Swapping side chains on a nanobody against acyl carrier protein

The target is acyl carrier protein from Desulfovibrio: MSVDIKALQQALKDAGIAPANGGEWLADVPLLRQGLDSIDFPAFIALLEDRFKVSISDAEMMRLRTLNDFAAFLDGKAG

The starting binder is a nanobody, numbered sequentially along its chain: QVQLVESGGGLVQPGGSLRLSCAASGIPIGILFAGWYRQAPGKQRELVARSITSSRTDYADSVKGRFTISRDNDKSTVYLQMNSLKPEDTAVYYCNILYMDLATKDQYASWGQGTQVTVSS

Predicted structure:
């Protein structure tokens, strides 16, 4: 399964989370540097777990910084 | 960078209660995730409780209904309230946080040093 960056951007929009620049979330820039804050990060994680039917461990979360990271991670889950 | 200080452990009789604290200090941070793990001698470290959001928490089956994780973001502190303690809860308890450095926006993980909880009569 291939996870589309647009699907991840839509997930952020569905959670009510907009990038600081007022445009689209950039796929290769860390989310925390684009305006995702410490309240929004776990909210996004929870949304992804629900939408993609996955569990994300604490160790896995430490390596997830960009939308590209999240997409590659979700593709690797095979499920 | 961030120093995690665990406290509140100790020796307690079965049926007793303890409240563990894990306070973060050193630099201004935003806590992204927080969790408590435990490790008994000869066993693998296991998840006890984790807080994903203020309303979404996960607990190990063996502690559900007895343990409660909470946090006070203003004090950068994570708690574990442990009630109805049993001898099988005896372990070293570790806190783990994933945090954002508020100045750089970089994310990091840190583990506490561990605090011993011993439940015995």
């Amino acid at each position: 399964m291939s996870v589309d960056i647009k699907a991840l951007q839509q997930a952020l929009k569905d959670a009510g989370i907009a990038p600081a620049n007022g445009g689209e979330w950039l796929a290769d820039v860390p989310l925390l540097r684009q305006g995702l804050d410490s309240i929004d990060f776990p909210a996004f994680i929870a949304l992804l777990e629900d939408r993609f039917k996955v569990s994300i461990s604490d160790a896995e979360m430490m390596r997830l910084r960009t939308l590209n990271d999240f997409a590659a991670f979700l593709d690797g889950k095979a499920g | 960078q961030v120093q995690l200080v665990e406290s509140g452990g100790g020796l307690v009789q079965p049926g007793g209660s303890l409240r563990l604290s894990c306070a973060a200090s050193g630099i201004p941070i935003g806590i992204l995730f927080a969790g408590w793990y435990r490790q008994a001698p000869g066993k693998q470290r296991e998840l006890v409780a984790r807080s994903i959001t203020s309303s979404r928490t996960d607990y190990a089956d063996s502690v559900k209904g007895r343990f409660t994780i909470s946090r006070d973001n203003d004090k950068s502190t994570v708690y574990l309230q442990m009630n109805s303690l049993k001898p099988e809860d005896t372990a070293v308890y570790y806190c783990n946080i994933l945090y954002m450095d508020l100045a750089t926006k970089d994310q990091y993980a840190s583990w506490g040093q561990g605090t011993q909880v011993t439940v015995s009569s």

All structures and binding outcomes here are computed predictions that would need experimental confirmation.

Compare the K105R variant with the starting design: which is predicted to bind more tightly? Prediction: the K105R variant. In the binder's CDR3, lysine rests against target L32 and R33. Arginine keeps those contacts and adds hydrogen bonds to the backbone of target L32 and L36, probably because its broad guanidinium group offers more donors. Binder T104 also gains a backbone hydrogen bond with target R33, while binder L98 loses target F41. The K105R variant becomes the incumbent.

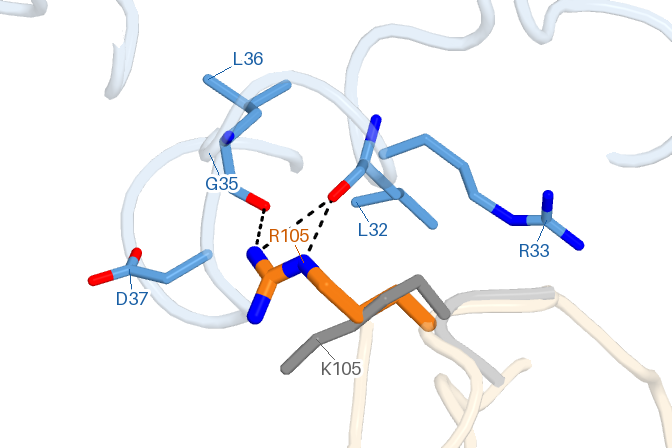
K105R near target L32, R33 and L36, with the old side chain in gray, the new one in orange and target residues in blue. Throughout, dashed lines are the polar contacts of just the one model drawn; only those that persist from model to model count as bonds in the text.

Is binding diminished in the L32F variant? Prediction: yes, greatly. This CDR1 leucine lies against target L32, S38 and F41. With phenylalanine, the binder has no reliable placement on the target, so there are no new contacts to inspect. A rigid ring may fit this spot less well than a flexible leucine. The incumbent stays.

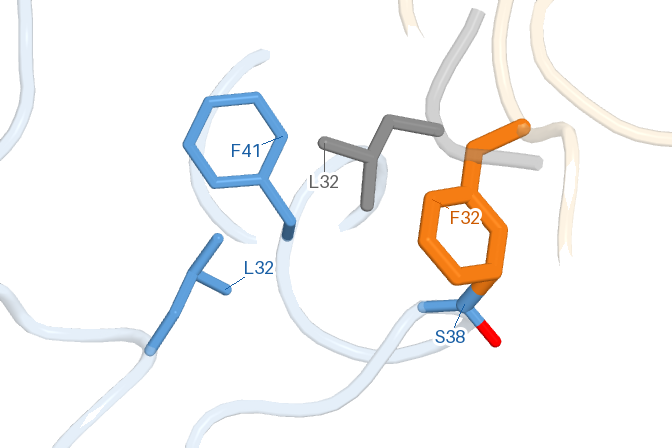
L32F on the binder, with target L32, S38 and F41.

What is the expected binding outcome of L98I? Prediction: probably much weaker binding. Binder L98, in CDR3, nestles against target M61 and M62, and the isoleucine variant yields no trustworthy complex. The two side chains are equally large and both greasy, so the likely problem is shape, since isoleucine branches right beside the backbone. Leucine is kept.

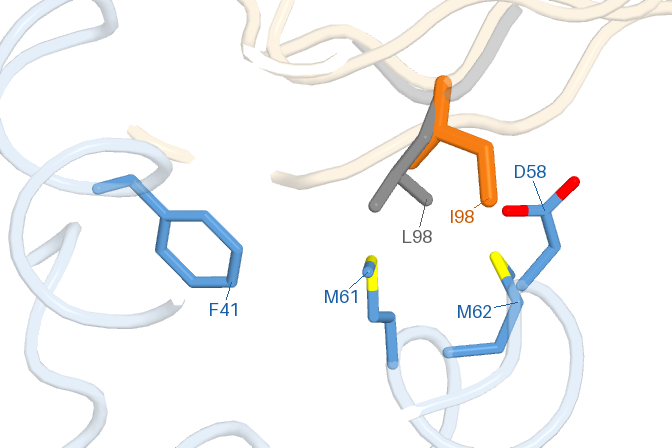
L98I laid onto the earlier design's pose, with target F41, D58, M61 and M62.

Do L32A and Y108R together weaken the interaction? Prediction: yes, severely. Binder L32 covers target L32, S38 and F41, while Y108 in CDR3 only grazes target M62. The double variant finds no convincing pose. Alanine gives up most of a hydrophobic side chain and arginine brings a charge near a methionine, but their effects cannot be separated. Neither swap is kept.

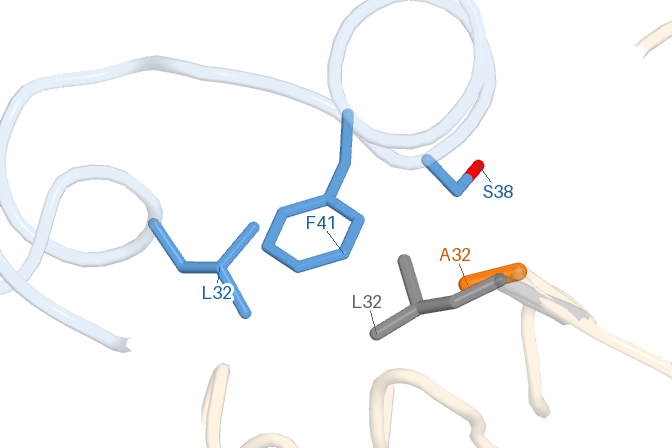
L32A on the binder, laid onto the earlier design's pose, with target L32, S38 and F41.

Which binds more tightly, the variant with F33R and R50G or the incumbent? Prediction: the incumbent does. Binder F33, in CDR1, sits on a hydrophobic patch of target F41, P42, I45 and M61. Binder R50, in CDR2, forms a salt bridge with target D58 and a hydrogen bond to the backbone of target I56. The variant's placement is uncertain. A charge on the greasy patch or the loss of the arginine's polar bonds could be responsible, and both swaps are dropped.

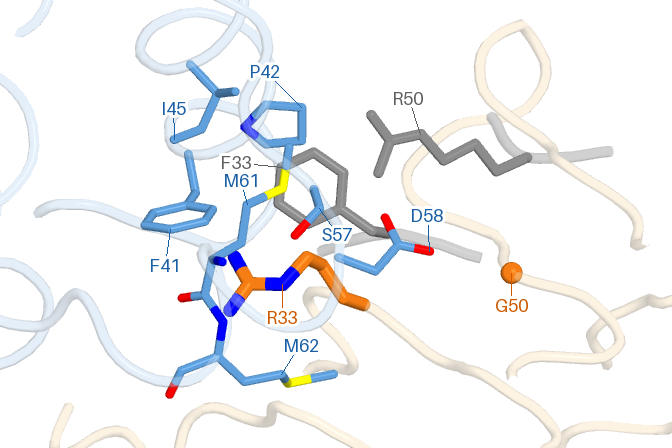
F33R and R50G, with target F41, P42, I45, D58 and M61.

Is binding reduced in the I52L variant? Prediction: no, it is enhanced. Isoleucine at this CDR2 position just brushes target P42 and E49, whereas leucine settles against target P42, I45, A46 and M61. Branching one carbon farther out seems to put its methyl groups within reach of the patch. Binder F33 gives up target F41, P42 and I45 and picks up target D58, and binder L98 regains target F41. I52L joins the incumbent.

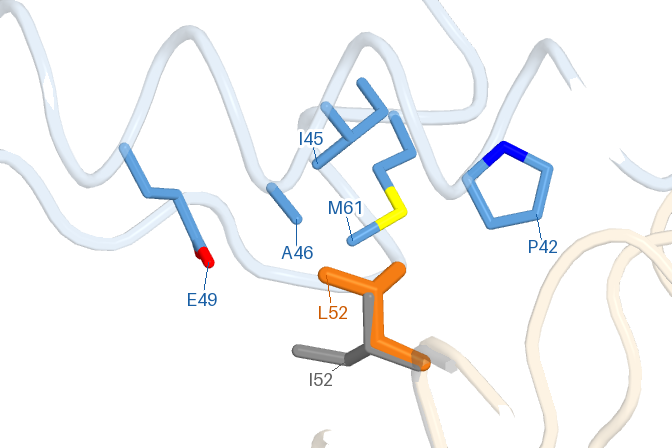
I52L, with target P42, I45, A46, E49 and M61.

What should we expect from L98Y? Prediction: probably unchanged binding. The CDR3 leucine touches target F41, M61 and M62; tyrosine holds on to M62 and trades the others for target D58. Binder R50 switches its salt bridge from target E49 to D58, and binder Q107 reaches target M62. These exchanges appear to cancel. Like leucine, tyrosine is unbranched at its first side-chain carbon, which may be why it is tolerated where isoleucine is not. The incumbent keeps L98.

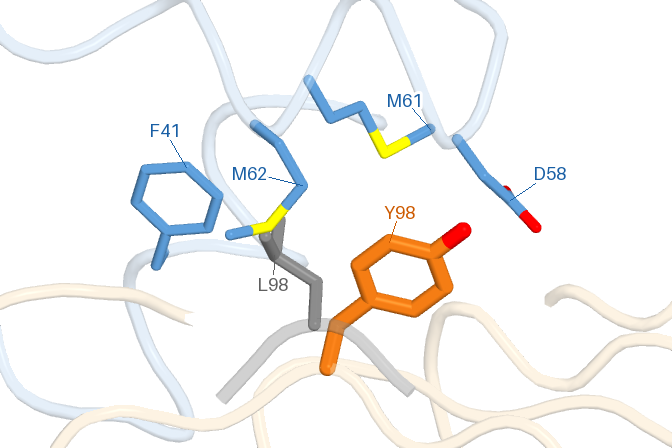
L98Y, with target F41, D58, M61 and M62.

Does pairing T53Q with A109V weaken the interaction? Prediction: yes, by a wide margin. Binder T53 in CDR2 leans on target P42, and A109 in CDR3 on target M62. After the swaps, no dependable pose emerges. Both enlarge a small residue that already touches the target, so crowding is plausible at either site. The incumbent stands.

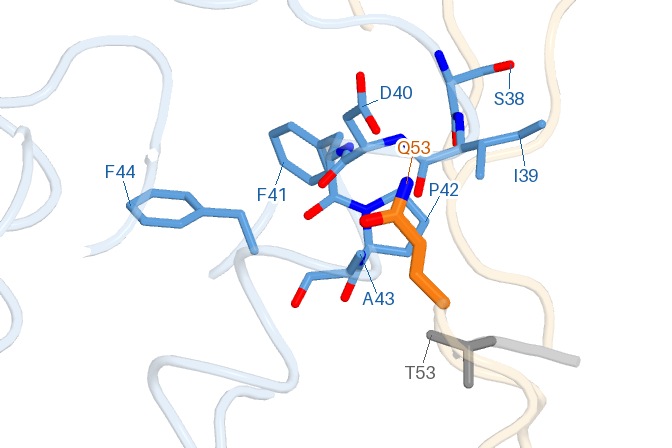
T53Q laid onto the earlier design's pose, with target P42 and neighbors including F41 and A43.

Set the R105Q variant beside the incumbent: which binds more tightly? Prediction: the incumbent. The CDR3 arginine contacts target L32 and hydrogen bonds to the backbone of target L32 and L36. Glutamine merely rests on target R33. It is shorter and neutral and, like the original lysine, misses those backbone bonds, which supports them as the source of arginine's advantage. R105 stays.

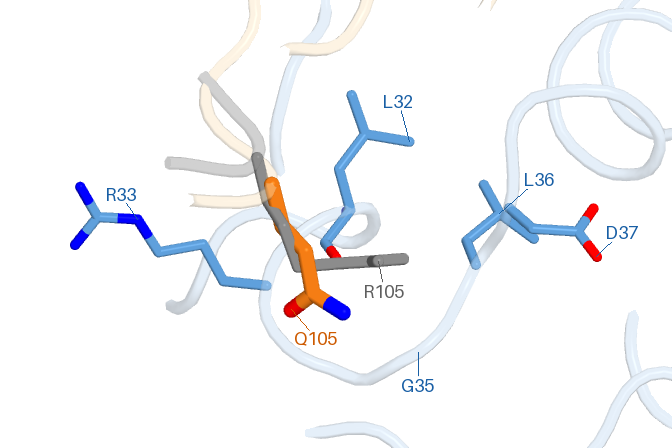
R105Q, with target L32, R33 and L36.

Is binding diminished in the R56G variant? Prediction: yes, sharply. Binder R56, in CDR2, lies across target A46 and forms salt bridges with target E49 and D50. Glycine makes no lasting contact. Binder L32 gains target L32 and binder R50 pairs with target D58, but these apparently cannot make up for leaving the acidic stretch of helix without its arginine. R56 is retained.

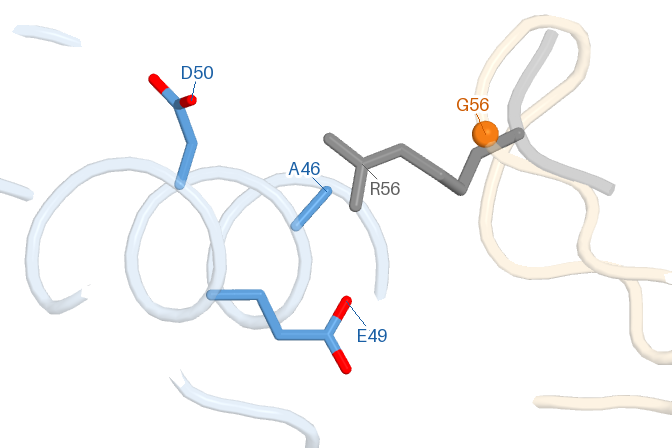
R56G, with target A46, E49 and D50.

What is the expected outcome of D106E? Prediction: probably about the same binding. The CDR3 aspartate forms a salt bridge with target R33, and so does glutamate. Elsewhere, binder L32 picks up target L32. The flexible target arginine can presumably meet an acid of either length. The incumbent keeps D106.

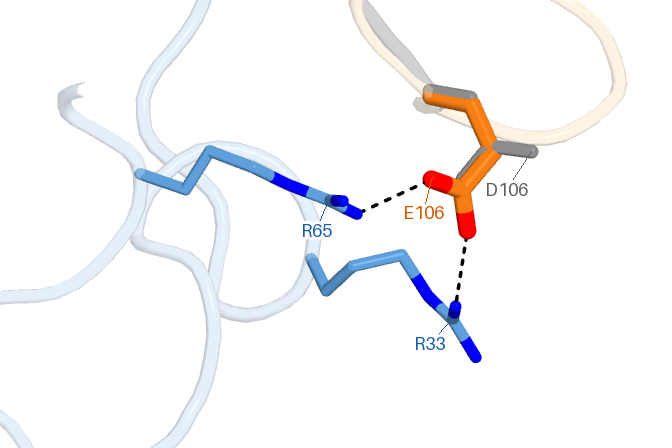
D106E, with target R33 and R65.

Do F33Y and N96V together weaken the interaction? Prediction: no, it tightens greatly. Binder F33 in CDR1 touches target D58 and M61, and tyrosine keeps both while its hydroxyl adds a hydrogen bond to D58. Binder position 96, at the base of CDR3, only skims target D58 as either asparagine or valine. Binder L98 exchanges target F41 for D58. The hydrogen bond is the most visible explanation, but valine might help by steadying the binder, and neither swap is tested alone. Both enter the incumbent.

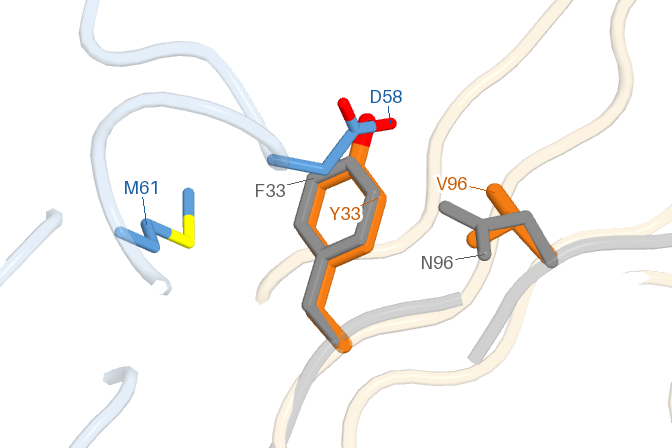
F33Y and N96V, with target D58 and M61.

Compare the T104G variant with the incumbent: which binds more tightly? Prediction: the incumbent, by far. This CDR3 threonine has only a glancing contact with target R33, and the glycine variant has no credible pose. So small a contact does not explain the drop. Glycine may loosen the loop that presents binder R105 and D106. T104 stays.

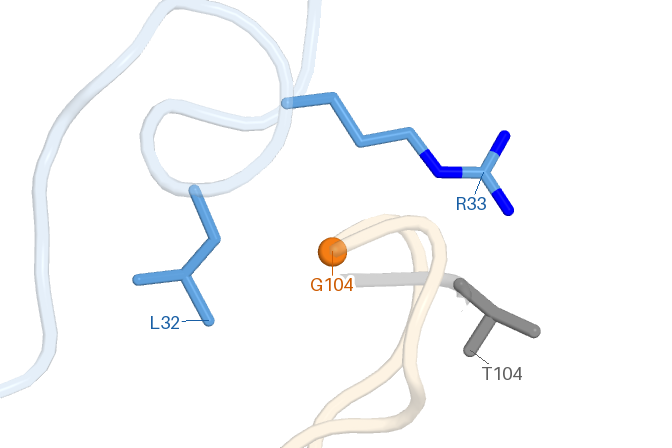
T104G laid onto the earlier design's pose, with target L32 and R33.

Is binding diminished when L32F is tried on the present incumbent? Prediction: yes, it is diminished. The CDR1 leucine touches target S38 and F41, and phenylalanine keeps both and adds target P42. Binder M100 also reaches target D37. However, binder Y33 loses its hydrogen bond to target D58, and binder R56 leaves target A46. The ring seems to win local contact by unsettling the rest of the interface, consistent with its earlier poor showing. Leucine remains.

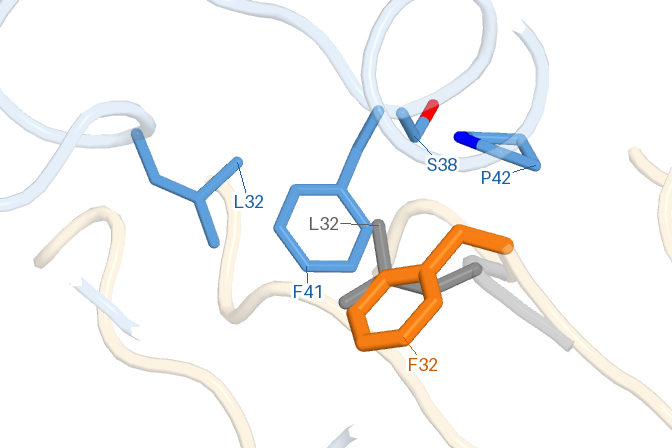
L32F on the binder, with target S38, F41 and P42.

What is the likely outcome of T53G? Prediction: probably unchanged binding. The CDR2 threonine sits against target P42, which glycine hardly reaches. Binder L32 gains target L32, and binder R56 lies closer along target E49. Against that, binder L52 loses target M61, and the binder's own D58 comes near the like-charged target E49. The threonine's contact looks dispensable, though the swap brings no net gain and is not kept.

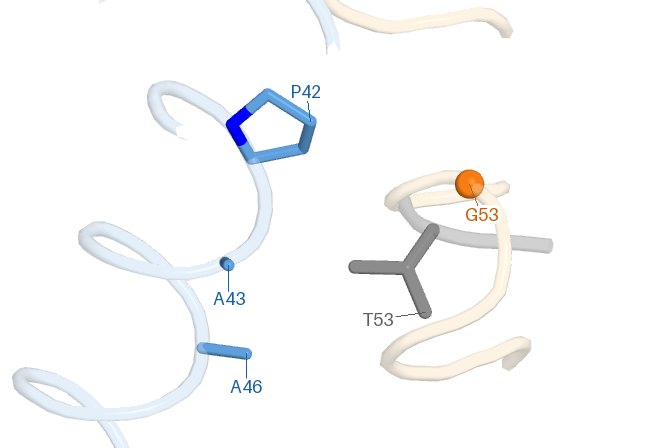
T53G, with target P42, A43 and A46.

Does Q107V weaken the interaction? Prediction: yes, drastically. Binder Q107, in CDR3, touches target L32 and R65 and hydrogen bonds to the backbone of target M61. The valine variant cannot be placed with confidence. Short, branched and nonpolar, valine probably lacks the reach, and it has no amide to make that bond. Glutamine is retained.

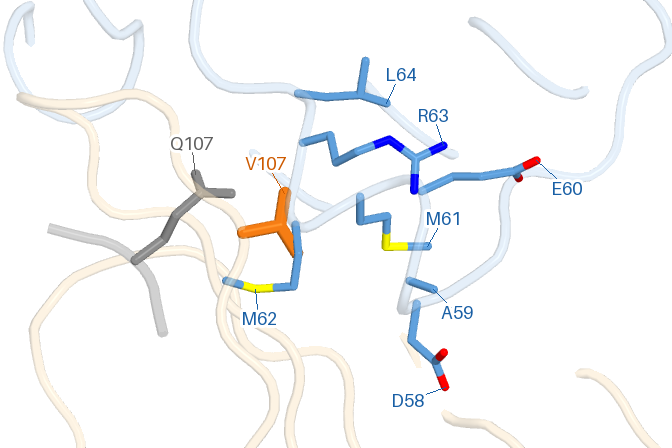
Q107V laid onto the earlier design's pose, with target M61, M62 and L64.

Which binds more tightly, the variant with L52W and R56Y or the incumbent? Prediction: the incumbent, by a large margin. In CDR2, tryptophan keeps leucine's contacts with target P42, I45 and M61 but loses A46. Tyrosine touches target A46 and E49 and hydrogen bonds to E49, but arginine's salt bridges to target E49 and D50 are gone. Binder Y33 also loses target M61. The missing charge echoes R56G, although tryptophan's bulk may contribute too. Neither swap is kept.

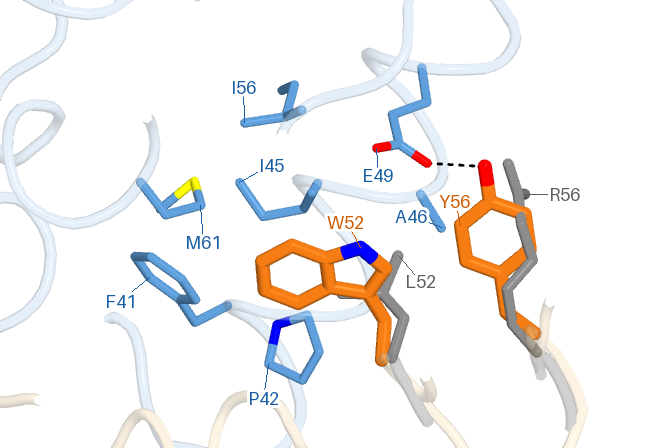
L52W and R56Y, with target P42, I45, A46, E49 and M61.

The best design overall carries K105R, I52L, F33Y and N96V. It has a confidently modelled interface and is predicted to bind far better than the start.

Its sequence is: QVQLVESGGGLVQPGGSLRLSCAASGIPIGILYAGWYRQAPGKQRELVARSLTSSRTDYADSVKGRFTISRDNDKSTVYLQMNSLKPEDTAVYYCVILYMDLATRDQYASWGQGTQVTVSS

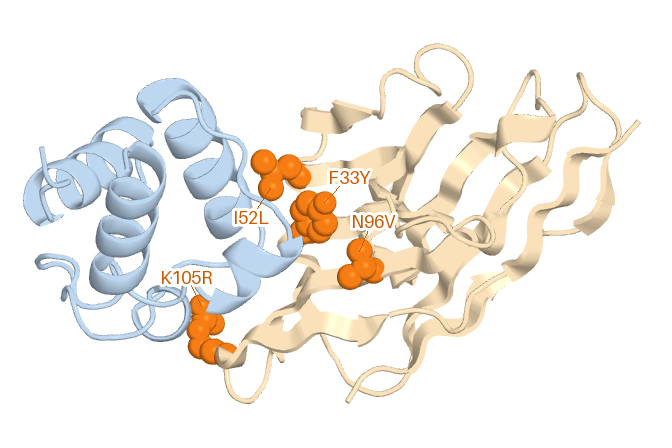
The final complex, with the target in pale blue, the binder in pale orange and the side chains that differ from the start as orange spheres.

For this target, the predictions favor well-fitted hydrophobic side chains surrounded by specific polar partners. Leucines suit the center: binder L32 on target S38 and F41, binder L52 on target P42, I45, A46 and M61, and binder L98 on target M61 and M62. Isoleucine is disfavored at 52 and 98, as is phenylalanine at 32.

Around that center, the predictions favor positive charge facing the target's acids, with binder R56 at target E49 and D50 and binder R50 also at E49. Binder Y33, introduced together with V96, joins framework Y37 in hydrogen bonding to target D58. In CDR3, R105 and Q107 supply long polar side chains that reach the target's backbone, and either acid at 106 can pair with target R33. The changes they argue against are removing the charge at 56, shortening 105 or 107, putting glycine at 104, and enlarging 53 and 109 together.